The target is a glutaredoxin family protein from an Actinomycetota bacterium, possibly a single domain of it: MGTTPPVTVYSLTTCGWSRKAKDYFRQRGIEAFVIEYDTAGPALQQKMSAEMRKEGADGFPFVRIGGRVVKGYDPAAYDRLLRGA

The starting design is a nanobody that the prediction cannot place on this target with any confidence: QVQLQESGGGLVQAGGSLRLSCAASGNTDDIYLMGWYRQAPGKERELVASITFDGGTLYADSVKGRFTISRDNAKNTVYLQMNSLKPEDTAVYYCAARAGGNGGSFGIFESAYDYWGQGTQVTVSS

Predicted complex (target, then binder):
């Protein structure tokens, strides 16, 4: 609803953990903005990689909830950030 | 706790093919992600290809369509089929692996990998 923070998921189409992260938000009715790294063009991949490195992330899924980053599939962390603290 | 042994490198003419193998031994039940990196003289090590236990793959743009990564989970071995080789592919190729207990992510940066092989030289002459 209007209190749900924005969610972005950087994903790989061939990654089980990325799929689990996308499924987590879908099952809760949360529309995540998903970008599939492995189908993105080189320029977008470079931008995504730079953002991930800046946040100390090394892979996928890379999940941003309301400005806070969760590295990898971590539903407990997703729960905490979606509830606000 | 995991040892990686590469094989299959060598000298080949441009346009030729090589197949690299990387056999993992030790506590391999914990290995989810394996891949190949390469390092040319004077350059930083770069990702070539990676593959998950589930068969998920990622390739560097420079090798897409020419290289194929595959995995035989029963043998704990990953392969890199390298076709249409170019002089620019000349490098030491390293096998790398990541333990599966590290937070459920598909790593694409060198820092994501816990175990590394000693490397195998691939030289492509023009």
């Amino acid at each position: 609803m209007g209190t749900t923070p924005p969610v972005t998921v950087y994903s790989l189409t061939t990654c089980g953990w990325s799929r689990k992260a996308k499924d987590y938000f879908r099952q809760r009715g949360i529309e995540a903005f998903v970008i599939e790294y492995d189908t993105a063009g080189p320029a977008l991949q470079q931008k995504m990689s730079a953002e991930m490195r800046k946040e100390g992330a090394d892979g996928f899924p890379f999940v941003r909830i309301g400005g806070r980053v969760v590295k990898g599939y971590d539903p407990a962390a997703y729960d905490r950030l979606l509830r606000g603290a | 706790q995991v040892q990686l042994q590469e094989s299959g490198g060598g000298l080949v003419q441009a346009g030729g093919s090589l197949r690299l193998s990387c056999a993992a031994s030790g506590n391999t039940d914990d290995i989810y992600l394996m891949g190949w990196y390469r390092q040319a003289p004077g350059k930083e090590r770069e990702l070539v290809a990676s593959i998950t236990f589930d068969g998920g793959t990622l390739y560097a743009d420079s090798v897409k369509g020419r290289f194929t990564i595959s995995r035989d989970n029963a043998k704990n071995t990953v392969y890199l089929q390298m076709n249409s080789l170019k002089p620019e592919d000349t490098a030491v190729y390293y096998c790398a692996a990541r333990a599966g207990g590290n937070g459920g992510s598909f790593g694409i940066f060198e820092s994501a990998y816990d175990y590394w092989g000693q490397g195998t030289q691939v030289t492509v002459s023009s």

Every structure and binding outcome described here comes from computational prediction, with nothing measured. Residues are numbered sequentially along each chain, without an antibody numbering scheme. Each mutant is built on and compared with the baseline, the best design up to that point.

What happens when the binder takes G56D in CDR2 along with G104K, S105L and I108V in CDR3? With the starting design unplaced, the old residues have no reliable contacts. The mutant is predicted to bind better and becomes the baseline. D56 rests against target T14 and hydrogen-bonds to the backbone of target G16. K104 lies against target W17 and Y73, pairing backbones with Y73. L105 covers target G59, while V108 meets target F60 and pairs backbones with target D58. A polar anchor and added nonpolar surface probably help settle the nanobody, though no single edit can be credited.

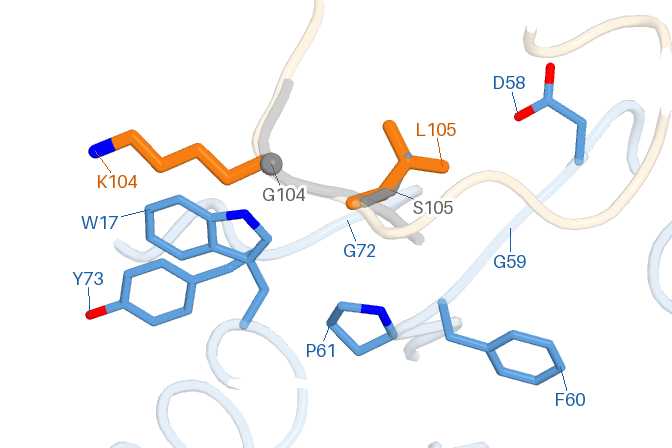
Binder edits G104K and S105L near target W17, G59 and Y73, with old side chains in gray, new ones in orange and target residues in blue. These views use one predicted model apiece and draw its polar contacts as dashes; the text goes by what most predictions agree on, which may be fewer bonds.

How does the binder fare with D56N, L105D, F109Y and A112V together? In the baseline, D56 touches target T14 and G16, L105 target G59, and A112 target D58. F109 nestles among target S49, M52, R53, A57 and D58, pairing backbones with D58. Predicted affinity is far lower, and the binder loses its defined position. Putting a charge in place of leucine or a hydroxyl on the enclosed ring could be costly, but the edits cannot be separated.

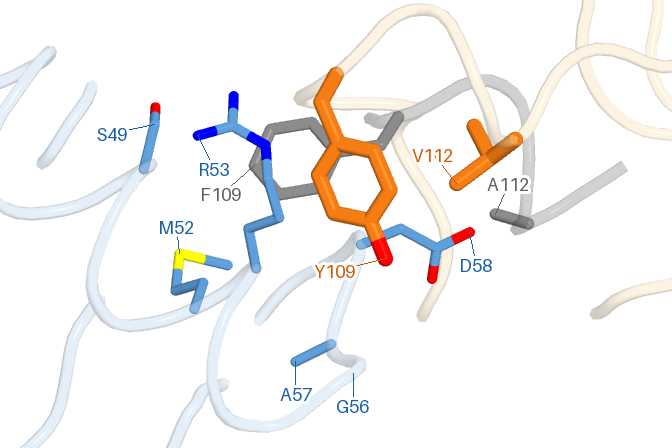
Binder edits F109Y and A112V, with target S49, M52, R53, A57 and D58.

What about T52S, in the binder's CDR2? The threonine makes no lasting contact with the target. This mutant ranks better, and the edit is kept. Serine, smaller by a methyl group, makes no lasting contact either, so the interface does not explain the gain.

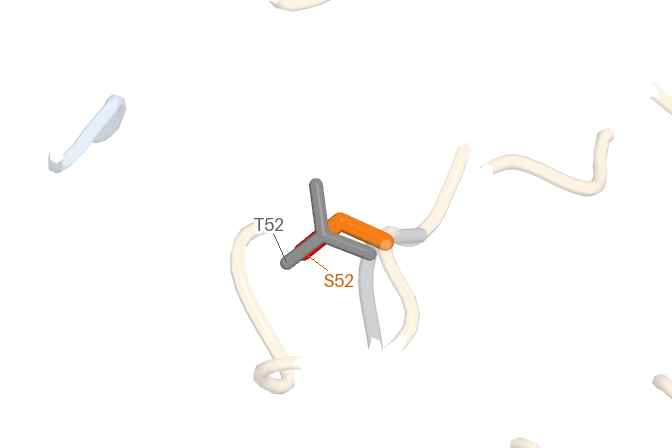
Binder edit T52S, with no target residue near enough to show.

What does L105A do in CDR3? The binder's leucine lies over target G59. The edit is expected to hurt greatly and is dropped. With alanine there, the prediction no longer settles on a placement. Glycine leaves the target's backbone exposed, and leucine probably covers that surface in a way a lone methyl group cannot.

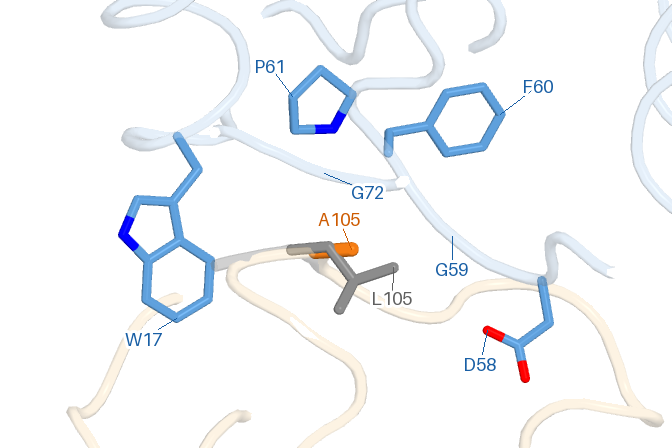
Binder edit L105A, with target G59 and nearby F60, P61 and G72.

And K104P, next door in the binder? The lysine lies along target W17 and Y73 and shares a backbone hydrogen bond with Y73. The mutant ranks far worse, so lysine stays. Proline keeps both the bond and the contact with Y73 but no longer reaches W17. Lysine's long carbon chain and terminal charge suit aromatic rings, and that reach may be what is missed, although proline could also strain the loop.

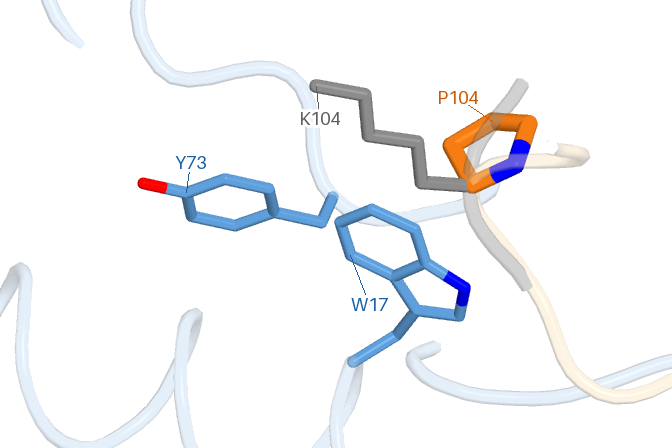
Binder edit K104P, beside target W17 and Y73.

How do G103P and F106Y act as a pair in CDR3? Binder G103 has no regular partner, while F106 sits against target L12 and C15 and pairs backbones with target F60. The pair is predicted to improve binding, and both edits join the baseline. Y106 keeps the phenylalanine's contacts, and the backbone of P103 hydrogen-bonds to target W17, though binder A112 loses a backbone bond to target D58. Proline may hold the loop in a useful shape, but the tyrosine could equally contribute.

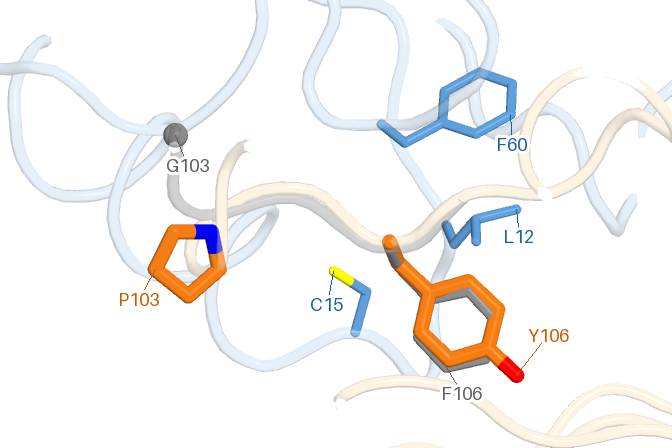
Binder edits F106Y and G103P, with target L12, C15 and F60.

What follows from combining D56Q with F109W? Binder D56 touches target T14 and C15 and bonds to the G16 backbone. Binder F109 contacts target S49, M52, R53 and D58, pairing backbones with D58. This mutant is predicted to bind much worse and is set aside. Q56 keeps the G16 bond but lies against C15 and G16, leaving T14. W109 loses R53 and the backbone pairing. The larger ring may fit poorly, or the lost charge at binder position 56 may matter.

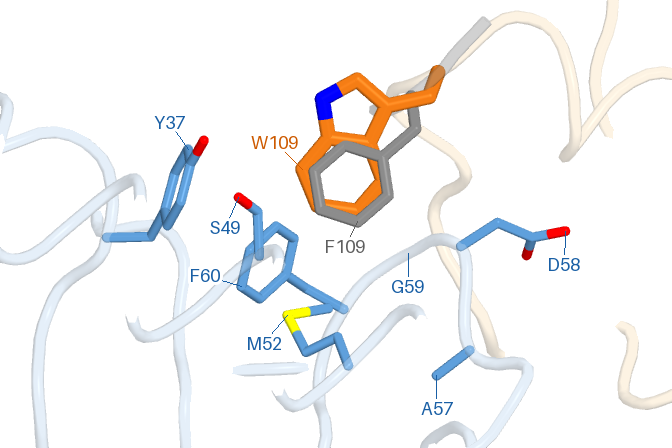
Binder edit F109W, among target S49, M52, A57 and D58.

What if F109Y comes with S111Y? Binder F109 occupies its site by target S49, M52, R53 and D58, and binder S111 only grazes D58. Predicted affinity is again far lower, with no dependable placement, and neither edit is kept. Both mutants containing F109Y end this way, which suggests that the site dislikes a hydroxyl. The edit never appears alone, however, and a bulky Y111 could also be responsible.

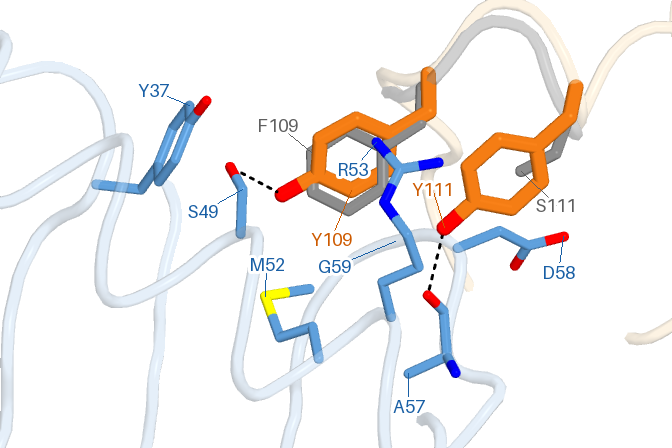
Binder edits F109Y and S111Y, near target S49, M52, R53 and D58.

How does the binder respond to L58F in CDR2? Its leucine just brushes target D38. The mutant ranks about the same, leaving the baseline unchanged. Phenylalanine reaches target L12, Y37 and D38, but the broader contact brings no predicted advantage, perhaps because it lies at the edge of the interface.

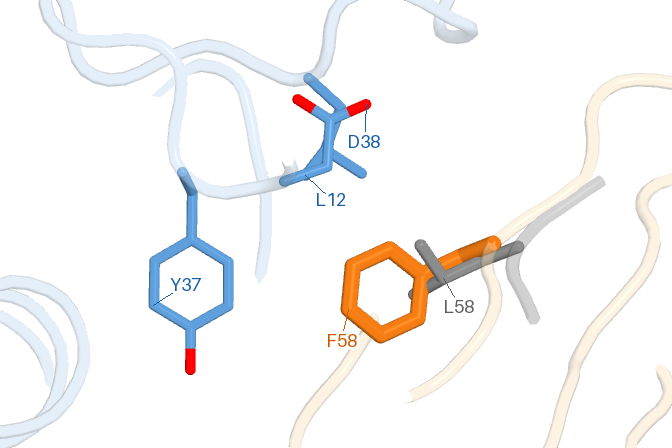
Binder edit L58F, with target L12, Y37 and D38.

What is the effect of V108Q in CDR3? The binder's valine leans on target F60 and pairs backbones with target D58. The edit is predicted to impair binding severely and is discarded. Glutamine keeps those contacts, but neighboring binder F109 gains target Y37 while losing target R53 and its own backbone bond with D58. A longer, polar side chain probably suits the F60 ring less well and nudges F109 out of its seat.

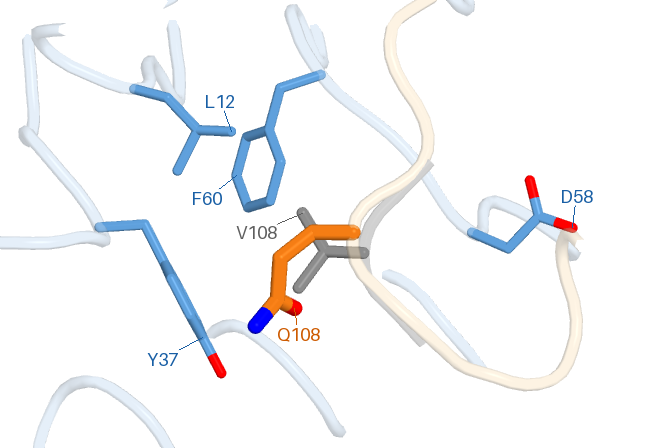
Binder edit V108Q, with target L12, Y37, D58 and F60.

What does D56A do by itself? The binder's aspartate touches target T14 and C15 and hydrogen-bonds to the G16 backbone. The mutant is predicted to bind worse, so aspartate remains. Alanine retains only T14. Elsewhere, binder F109 gains target A57 and binder A112 regains its backbone bond to target D58, without making up the difference. Target G16 lies at the start of a helix, where free backbone NH groups welcome a carboxylate, and losing that interaction is the likely cost.

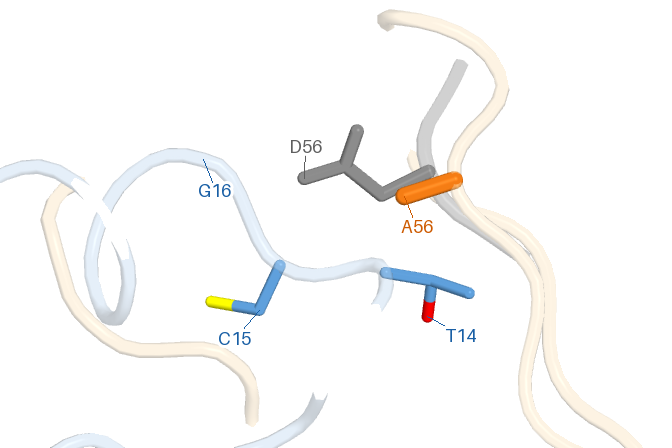
Binder edit D56A, beside target T14, C15 and G16.

What comes of D114N, late in the binder's CDR3? The aspartate has no consistent contact with the target. Predicted affinity is higher, and the mutant becomes the baseline. Asparagine also stays clear of the target. Removing a negative charge might affect the loop or longer-range electrostatics, but the contacts offer no explanation.

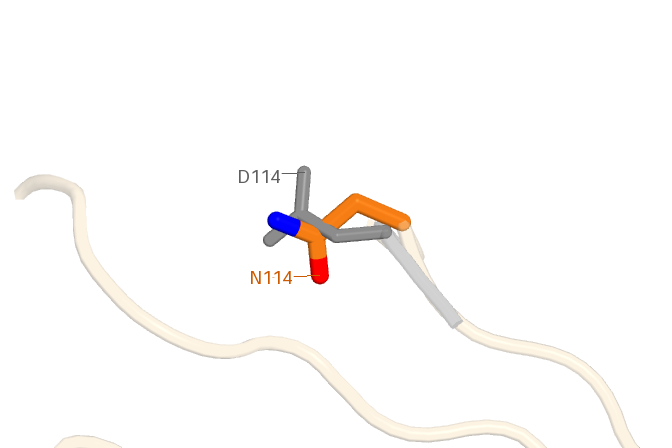
Binder edit D114N, with no target residue close enough to draw.

How does R98L play out in CDR3? The binder's arginine forms a salt bridge with target D58. Predicted affinity is essentially unchanged, and the edit is not adopted. Leucine makes no persistent target contact, while binder L58 picks up target L12. The salt bridge may be worth little because water competes for both charges, or the new contact may offset its loss.

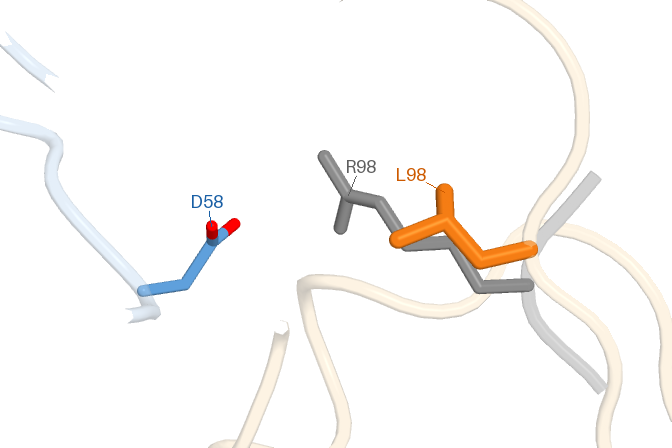
Binder edit R98L, with target D58.

What about D30N in CDR1 together with G101K in CDR3? Neither binder residue regularly meets the target. The mutant ranks level with the baseline, which stays. The new side chains find no stable partners, and binder N102 loses its bond to the target K71 backbone, binder P103 its bond to target W17, and binder L105 its contact with K71. These contacts therefore seem to be secondary.

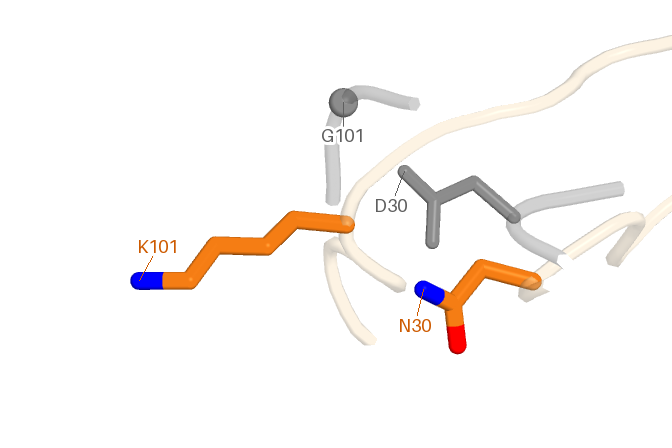
Binder edits D30N and G101K, with no target residue within drawing range.

And G101K alone? The binder's glycine has no lasting partner on the target. The edit is expected neither to help nor to hurt appreciably, and it is left out. Lysine only skims target D58, apparently too loosely for the opposite charges to matter.

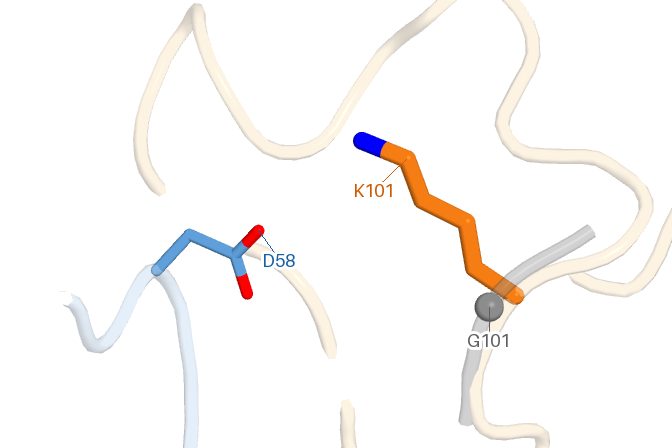
Binder edit G101K, with target D58.

What does G107N change in CDR3? The binder's glycine lightly touches target D58 and G59. This mutant ranks about even with the baseline and is not carried forward. Asparagine hydrogen-bonds to D58, but binder L105 loses target G59 and binder F109 loses its backbone bond with D58. The gain and the losses plausibly cancel.

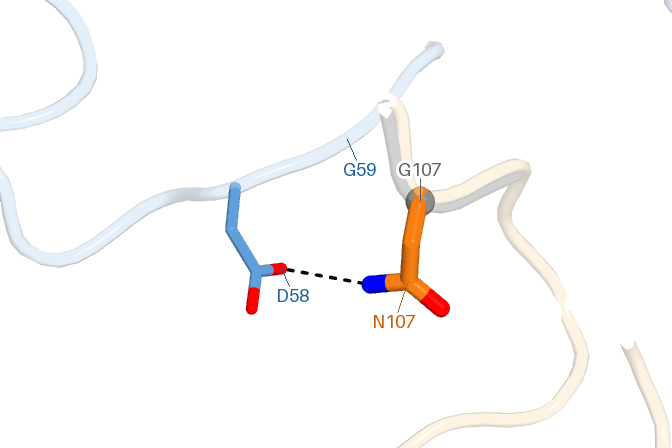
Binder edit G107N, beside target D58 and G59.

The best design overall carries T52S, G56D, G103P, G104K, S105L, F106Y, I108V and D114N. It is predicted to bind far better than the start, with a confidently modelled interface: QVQLQESGGGLVQAGGSLRLSCAASGNTDDIYLMGWYRQAPGKERELVASISFDGDTLYADSVKGRFTISRDNAKNTVYLQMNSLKPEDTAVYYCAARAGGNPKLYGVFESAYNYWGQGTQVTVSS

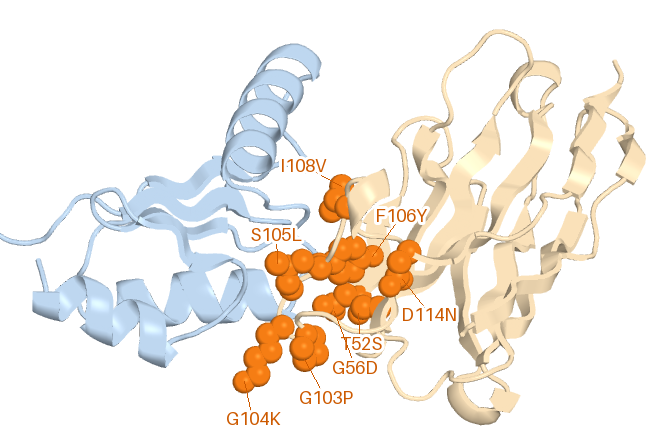
The final complex, with the target in pale blue, the binder in pale orange and side chains that differ from the start as orange spheres.

What does this target want from a binder? The predictions favor a CDR3 that pairs its backbone with target Y73, F60 and D58 while laying largely nonpolar surfaces against the target. On the binder, that means a long side chain such as lysine at 104 for target W17 and Y73, leucine at 105 over target G59, K71 and G72, and a compact hydrophobe such as valine at 108 against target F60. An aromatic ring at binder 106 covers target L12 and C15. Phenylalanine appears preferred at binder 109, beside target M52 and R53, though its replacements all come with other edits. In CDR2, the predictions favor aspartate at 56 to meet the backbone of target G16.

They also favor the binder's P103 and Y106 as a pair, and S52 and N114 for reasons the contacts leave open. They argue against proline at binder 104, alanine at 105 or 56, glutamine at 108 and, less certainly, a larger or more polar ring at 109. Extra contacts from binder 58, 101 or 107 bring no predicted gain, and the salt bridge from binder R98 appears dispensable.